# Residue replacements in a minibinder against a Clostridium FCD domain-containing protein

The starting design is a helical, 91-residue minibinder that adopts no reliable position on its target, an FCD domain-containing protein from Clostridium. All structures here are computed, and outcomes reflect predicted interface quality rather than measured affinity.

Target sequence, possibly a single domain: MNLYEMTKNEVLEMEYNKLNKQMQEIWNQQLKNPNGWTKTKFERVIAEHKVAIMDAIWTGKIIDDKVLNDYSDIQERFKKEIGENKNIKYKF

Starting binder: MEEEEDEEERRRRRKRRIRRKIARLIRRILRILNVVVDDGGGPTKDQVLAEAAQMIAELFDEVFDEVETREEKEQFAKKLRKVRRVVFGLD

Folding the sequences together gives this model.
Amino acid sequence: MNLYEMTKNEVLEMEYNKLNKQMQEIWNQQLKNPNGWTKTKFERVIAEHKVAIMDAIWTGKIIDDKVLNDYSDIQERFKKEIGENKNIKYKF
Amino acid sequence: MEEEEDEEERRRRRKRRIRRKIARLIRRILRILNVVVDDGGGPTKDQVLAEAAQMIAELFDEVFDEVETREEKEQFAKKLRKVRRVVFGLD
Repeated sequence: MNLYEMTKNEVLEMEYNKLNKQMQEIWNQQLKNPNGWTKTKFERVIAEHKVAIMDAIWTGKIIDDKVLNDYSDIQERFKKEIGENKNIKYKF
Repeated sequence: MEEEEDEEERRRRRKRRIRRKIARLIRRILRILNVVVDDGGGPTKDQVLAEAAQMIAELFDEVFDEVETREEKEQFAKKLRKVRRVVFGLD
């Protein structure tokens, strides 16, 4: 499953499932107030997710609104391209 | 005839400019990655990768107006996907 097909929560759950049990417990303790390596991991995962979404938009992919709604800044910035991708698919 | 040569030359110059911007991005990312490897207790790998992702997003902004056609947008994104695969290990 491609990153641009996943919601923010789905991507974070995927990264959580890669952790051993000790790290999973730390992750769960810090969901509301991440610090240290947990904060850095969240920031990295979110940044990579955003780039994957922008890449998909510029390569003509149609992205589910559930995914776009996680990042209103990308949704607004790329509004024209998002609409163009949908129009090409449905002009037939 | 002269219009076709001028347009083709403008297209080639635009491609070179974009290619140079991508090469500069790659060098900046590699420089940041080297600092993480040398600093065993400093900024984590995730911090450097988050900054690299930000640099890629900024490059989209820099070339936004220069990449005019759908085909050029796709070519640009595909070239950056190779960089992302090497740096992040993902698509």

Each mutant is built on and compared with the baseline, the best design so far. Residues introduced by "target" belong to the target, and all others to the binder.

## Mutant 1

Helix 2 receives Asp46 to Glu and Asp61 to Ser, where neither aspartate has assignable contacts. The mutant is expected to be a weaker binder, so the starting design stays. It also lacks a reliable placement, leaving the decline unexplained.

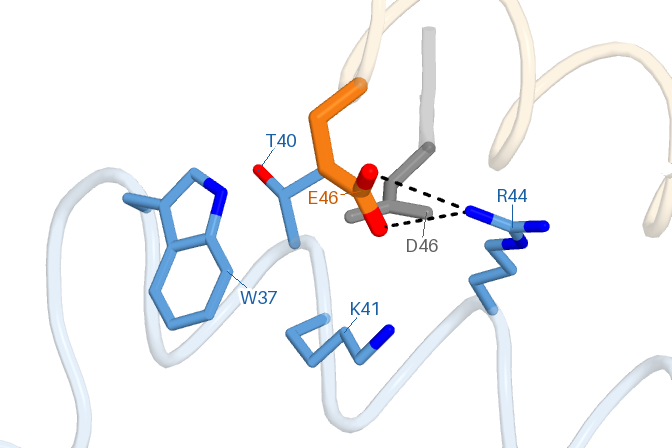
Asp46 to Glu near target Thr40, Lys41 and Arg44, with the old side chain gray, the new one orange and target residues blue. Only one of the repeated predictions is pictured each time, with dashes for its possible hydrogen bonds; the text counts only contacts that most of the models share.

## Mutant 2

The replacements are Asp61 to Met and Phe64 to Ala, both in the still unplaced helix 2. This design is expected to be a far stronger binder and becomes the baseline.

Met61 lies against target Met54, Asp73, Ile74, Arg77 and Phe78, with a backbone hydrogen bond to target Arg77. Ala64 meets target Arg77 and Phe78. Flexible, nonpolar methionine probably suits this partly hydrophobic patch better than aspartate, and alanine may let the helix approach closely, though their contributions cannot be separated.

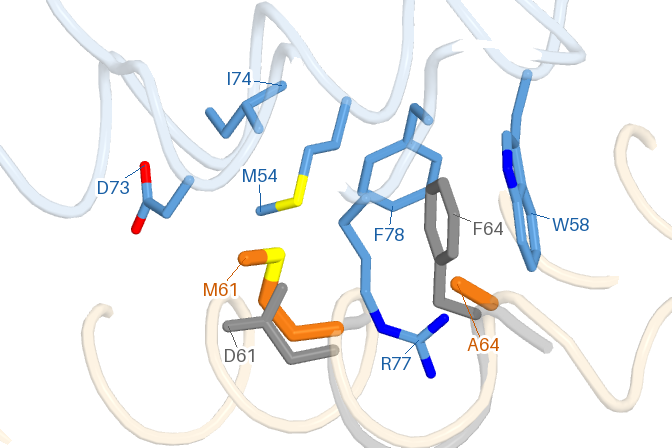
Asp61 to Met and Phe64 to Ala near target Met54, Arg77 and Phe78, with the old binder superposed on the new pose.

## Mutant 3

This mutant combines Ala50 to Phe, Met61 to Arg, Phe76 to Ala and Phe88 to Tyr. Ala50 contacts target Arg44, Met61 the patch around target Met54, and Phe76 target Trp58, while Phe88 grazes target Arg44 and Glu48.

A far weaker binder is expected, and the baseline stands. The binder can no longer be placed reliably. Charge in the methionine's site, crowding at position 50 or loss of the Phe76 ring could each be responsible.

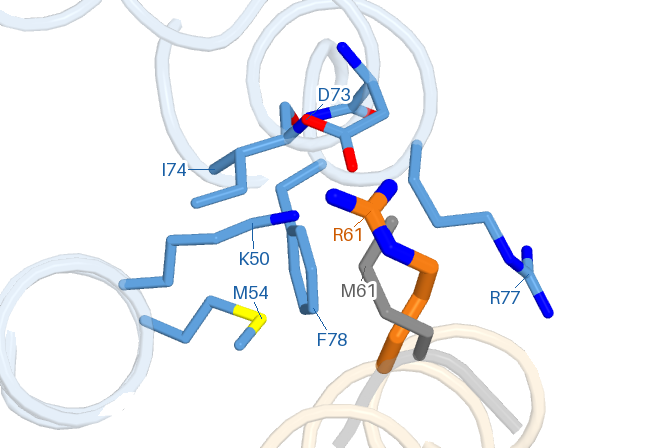
Met61 to Arg near target Met54, Arg77 and Phe78, with the mutant superposed on the earlier pose.

## Mutant 4

Ala64 to Asp and Asp65 to Tyr accompany Arg70 to Ser and Lys73 to Asn in helix 3. Ala64 rests on target Arg77 and Phe78, and Asp65 forms a salt bridge with that arginine. Arg70 is peripheral, while Lys73 contacts target Trp58 and pairs with target Glu81.

Expected to be a much weaker binder, the mutant is dropped. Its docking becomes uncertain, plausibly because two salt bridges disappear and a carboxylate arrives beside an aromatic ring.

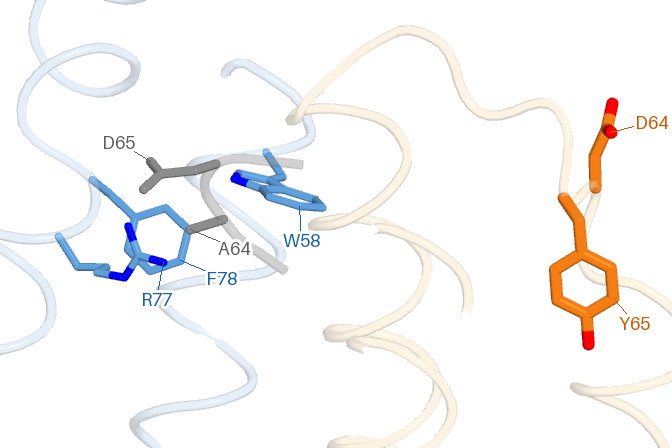
Asp65 to Tyr and Ala64 to Asp near target Trp58, Arg77 and Phe78, with the mutant superposed on the earlier pose.

## Mutant 5

The sole replacement is Asp46 to Glu, at a helix 2 salt bridge to target Arg44. The result is expected to be a stronger binder and is carried forward.

Glu46 keeps the bridge and also reaches target Thr40, probably through its extra methylene. Elsewhere, Phe60 gains target Val51 and Met61 loses target Phe78. The decline in mutant 1 may therefore reflect Ser61 or the undocked background.

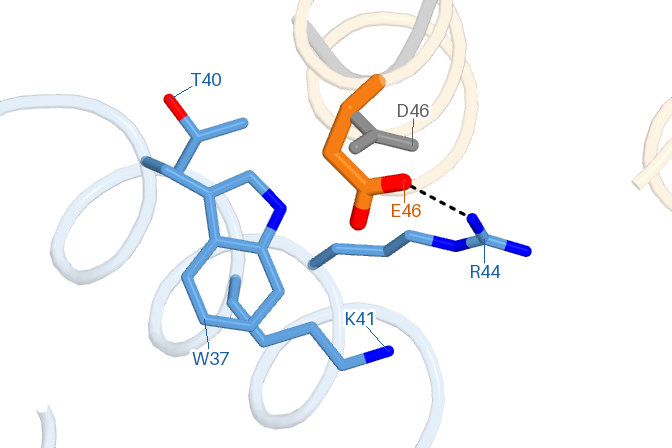
Asp46 to Glu beside target Thr40 and Arg44.

## Mutant 6

Helix 3 takes Arg70 to Ser, Glu74 to Ile, Ala77 to Met and Phe88 to Ile. All four original residues make only glancing contacts, Glu74 and Ala77 near target Thr59.

The combination is expected to be a far weaker binder and is discarded. Met77 lies against target Asp55, Trp58 and Thr59, but the other three make no lasting contact, and Arg84 loses its salt bridge to target Asp55. These losses may outweigh the added packing.

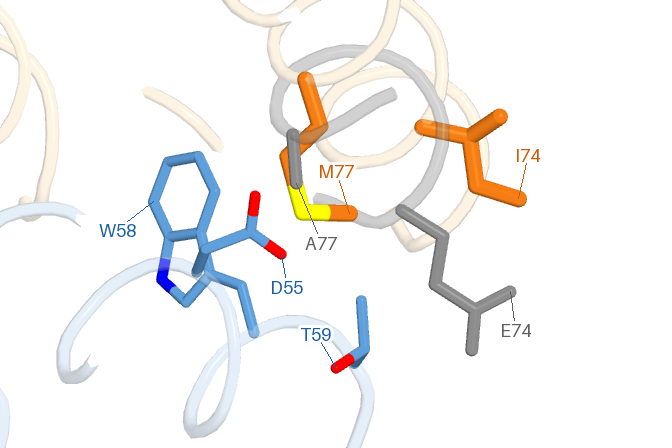
Ala77 to Met and Glu74 to Ile beside target Asp55, Trp58 and Thr59.

## Mutant 7

Gln54 to Val alters a helix 2 residue that brushes target Glu43 and Ala47. Predicted binding is about the same, and the baseline stays. Valine touches those residues just as lightly, suggesting a marginal position.

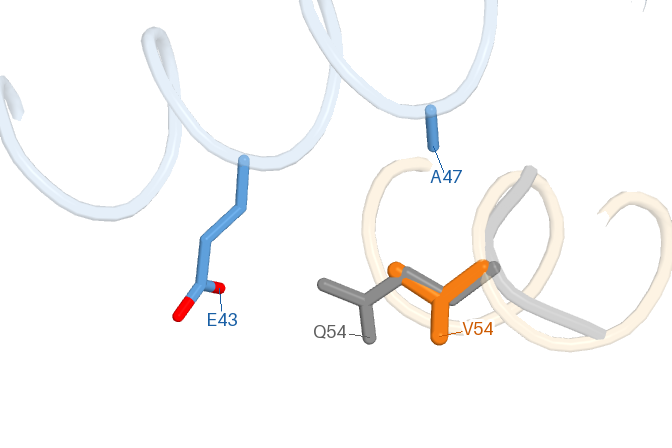
Gln54 to Val near target Glu43 and Ala47.

## Mutant 8

Gln54 to Ile is paired with Lys73 to Arg. The glutamine skims target Glu43 and Ala47, while the lysine engages target Trp58 and Glu81.

The mutant is expected to be a comparable binder and is not retained. Ile54 only grazes target Ala47. Arg73 keeps the lysine's contacts and adds a salt bridge to target Glu84, perhaps offset by repulsion from target Lys80.

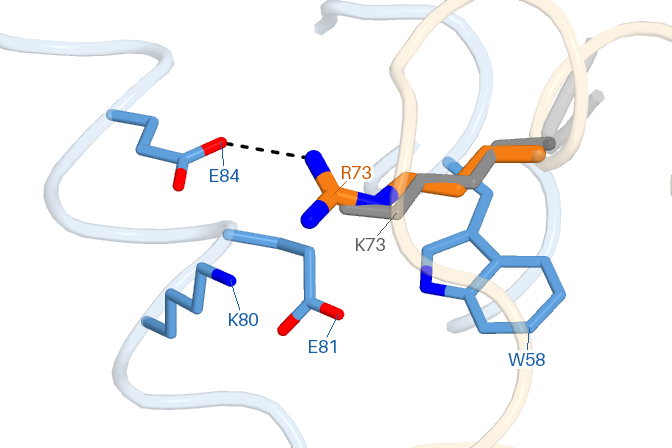
Lys73 to Arg among target Trp58, Lys80, Glu81 and Glu84.

## Mutant 9

The replacements are Glu62 to Asp, Ala64 to Gly, Ala77 to Gly and Asp91 to Ile. Glu62 and Ala77 touch the target lightly, Ala64 sits on target Arg77 and Phe78, and terminal Asp91 pairs with target Arg44.

A much weaker binder is expected, so none is kept. Asp62 and both glycines make scant contact, the position 91 salt bridge vanishes, and Phe76 loses its packing on target Trp58. The glycines may also destabilize their helices.

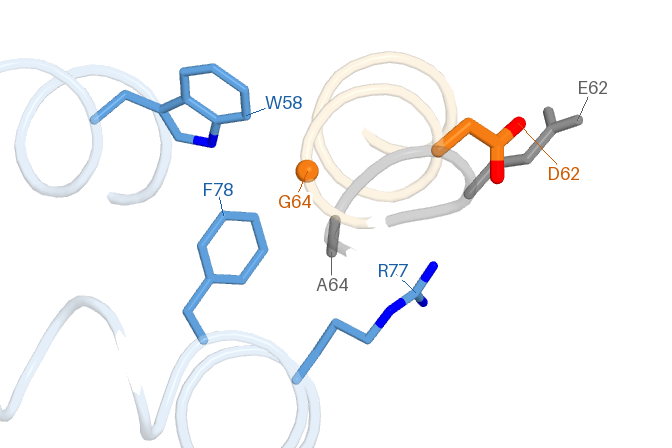
Ala64 to Gly and Glu62 to Asp near target Trp58, Arg77 and Phe78.

## Mutant 10

Lys73 to Arg now appears alone, at the contact with target Trp58 and Glu81. Expected binding is essentially unchanged, and lysine stays. Arginine again reaches target Glu84 while approaching target Lys80, consistent with attraction and repulsion roughly cancelling.

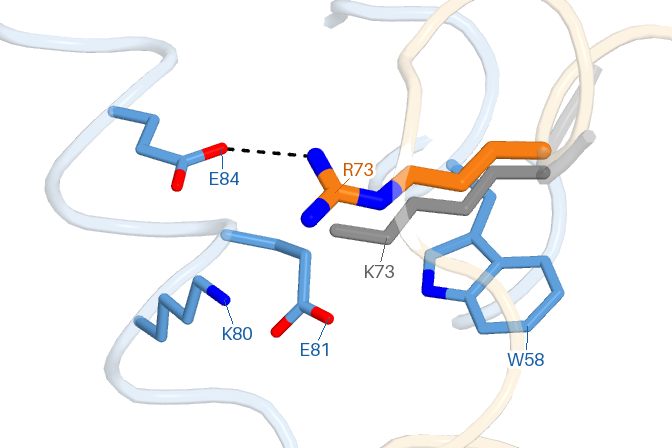
Lys73 to Arg beside target Trp58, Lys80, Glu81 and Glu84.

## Mutant 11

Ala77 to Val enlarges a helix 3 residue that just reaches target Asp55 and Thr59. The mutant is expected to be neither a stronger nor a weaker binder, leaving the baseline in place. Valine nestles against target Asp55, Trp58 and Thr59. Helix 2 gains packing on target Phe78 but loses some on target Ala47 and Val51, possibly evening the balance.

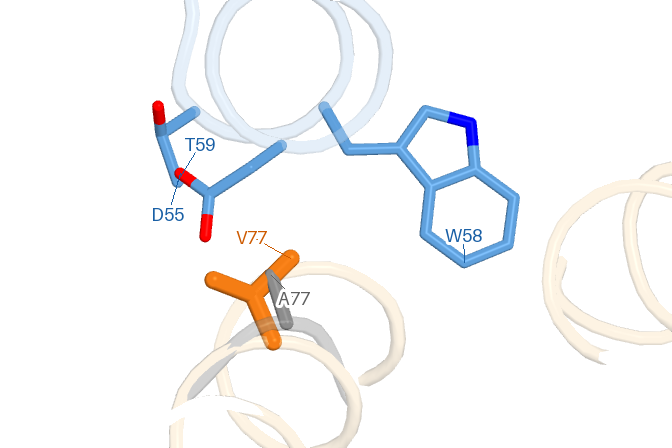
Ala77 to Val beside target Asp55, Trp58 and Thr59.

## Mutant 12

Leu49 to Lys joins Lys73 to Arg, Glu74 to Leu and Ala77 to Val. Leu49 contacts target Arg44, Lys73 engages target Trp58 and Glu81, and the other two lie loosely near target Thr59.

This design is expected to be a stronger binder, and all four replacements enter the baseline. Lys49 still contacts target Arg44, Arg73 adds target Glu84, Leu74 rests on target Thr59, and Val77 covers target Asp55, Trp58 and Thr59. Glu46 gains a salt bridge to target Lys41. Since Arg73 and Val77 are individually neutral, the gain probably involves Lys49, Leu74 or the combination.

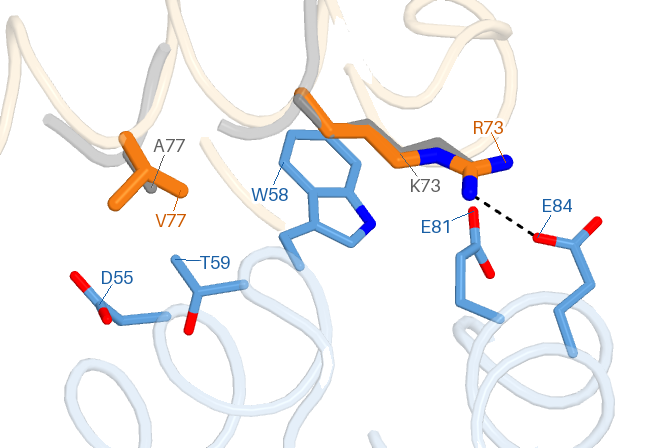
Lys73 to Arg and Ala77 to Val near target Trp58, Thr59, Glu81 and Glu84.

## Mutant 13

This mutant carries Glu46 to Lys, Phe60 to Val, Arg70 to Gln and Leu74 to Phe. Glu46 pairs with target Lys41 and Arg44, and Phe60 spans target Met54, Asp55, Trp58 and Phe78. Arg70 has no stable partner, and Leu74 meets target Thr59.

It is expected to be a weaker binder and is set aside. Lys46 loses both bridges, and Val60 reaches only target Met54 and Trp58. Phe74 keeps its contact and Gln70 hydrogen-bonds to the backbone of target Trp58, apparently too little to compensate.

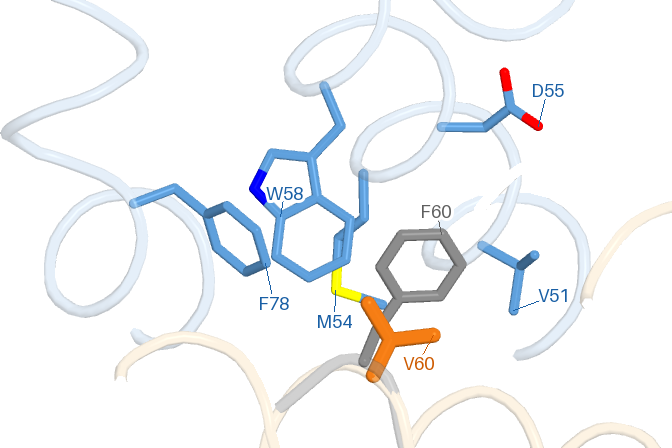
Phe60 to Val among target Met54, Asp55, Trp58 and Phe78.

## Mutant 14

Ala57 to Val changes a helix 2 residue in faint contact with target Ala47, Val51 and Met54. A binder of similar strength is expected, and alanine stays. Valine fits against target Ala47, Lys50 and Met54, but Met61 trades target Met54 for target Ile74 and Phe60 loses target Asp55, so packing seems merely redistributed.

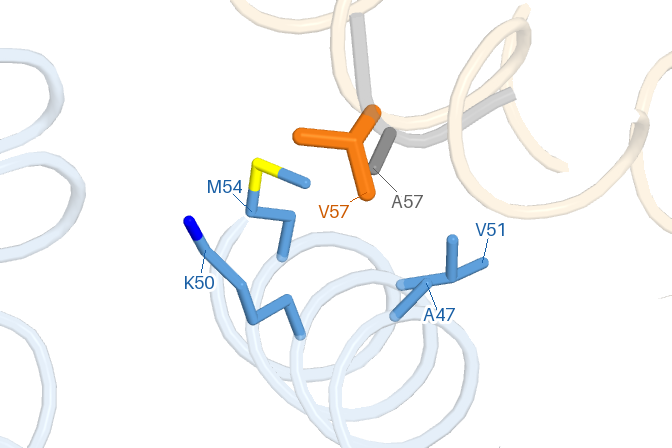
Ala57 to Val near target Ala47, Lys50, Val51 and Met54.

## Mutant 15

The replacements are Glu46 to Gln, Gln47 to Leu, Arg73 to Phe and Phe88 to Arg. Glu46 bridges to target Lys41 and Arg44, and Arg73 to target Glu81 and Glu84. Gln47 contacts target Thr40, and Phe88 target Glu48.

The baseline holds, as this is expected to be a far weaker binder. Gln46 and Leu47 hardly engage, Phe73 retains only target Trp58, and Phe60 loses its aromatic partners. Arg88 pairs with target Glu48, but losing charge pairing at both ends of the interface probably matters more.

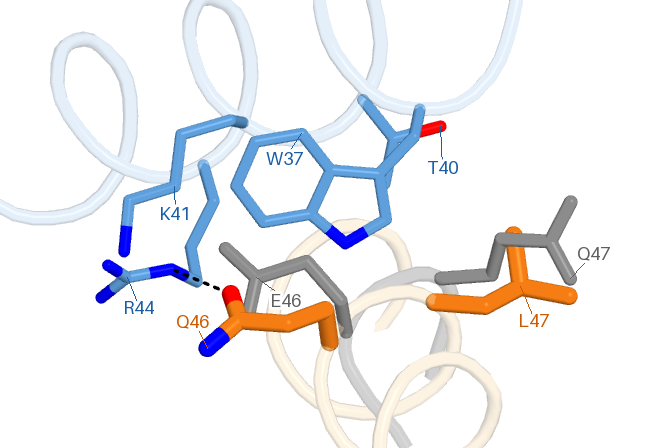
Glu46 to Gln and Gln47 to Leu near target Thr40, Lys41 and Arg44.

## Mutant 16

Helix 2 receives Glu46 to Asn, Glu62 to Lys, Val63 to Ile and Asp65 to Lys. Glu46 pairs with target Lys41 and Arg44, and Val63 contacts target Trp58. Glu62 brushes target Arg77, the salt-bridge partner of Asp65.

A weaker binder is expected, and the baseline remains. Asn46 offers a hydrogen bond to target Arg44 in place of the salt bridges, Ile63 keeps its contact, and Lys65 puts positive charge beside target Arg77. Poorer charge complementarity is the likely cause.

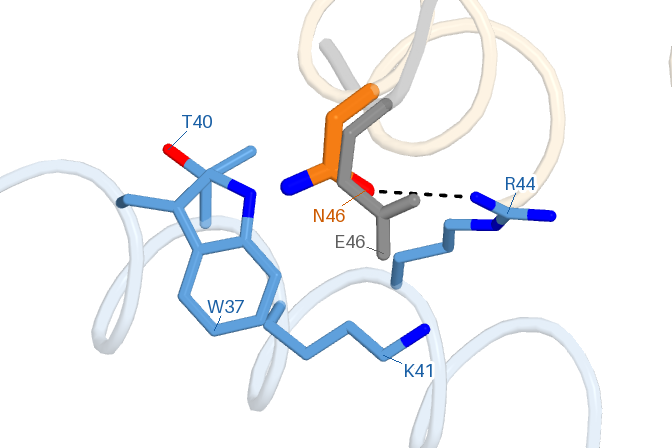
Glu46 to Asn near target Thr40, Lys41 and Arg44.

## What the target wants from a binder

The best design is mutant 12, which docks confidently and is expected to be a far stronger binder than the start. It carries Asp46 to Glu, Leu49 to Lys, Asp61 to Met, Phe64 to Ala, Lys73 to Arg, Glu74 to Leu and Ala77 to Val.

Final binder: MEEEEDEEERRRRRKRRIRRKIARLIRRILRILNVVVDDGGGPTKEQVKAEAAQMIAELFMEVADEVETREERLQFVKKLRKVRRVVFGLD

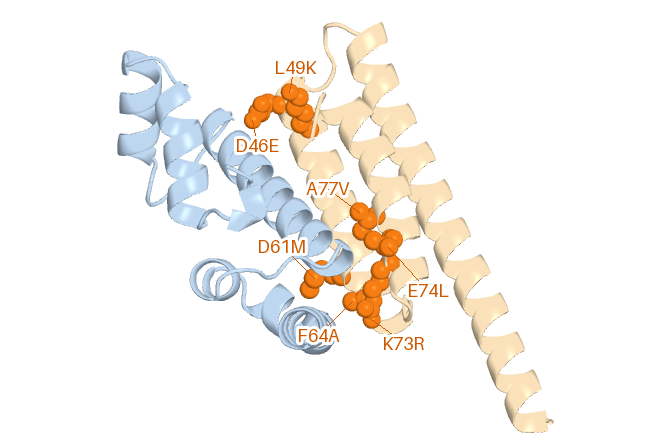
The final complex, with the target pale blue, the binder pale orange and side chains that differ from the start as orange spheres.

The predictions favor a nonpolar center: aromatic Phe60, flexible Met61 and small Ala64 over the patch around target Met54 and Phe78, with Val63, Val67, Phe76 and Val77 surrounding target Trp58.

Around this center, they favor complementary charges. Position 46 faces target Lys41 and Arg44, and glutamate there is the only replacement that improves predicted binding on its own. Asp65 pairs with target Arg77, lysine or arginine at position 73 with target Glu81, and Arg81 and Arg84 with target Asp55.

Valine alone at position 54, 57 or 77 makes little predicted difference. Although the evidence comes from combined replacements, the predictions favor avoiding charge at positions 61 and 64, smaller side chains at 60 and 76, glycine in the contacting helices, and neutralized or reversed charges at 46, 65 and 73.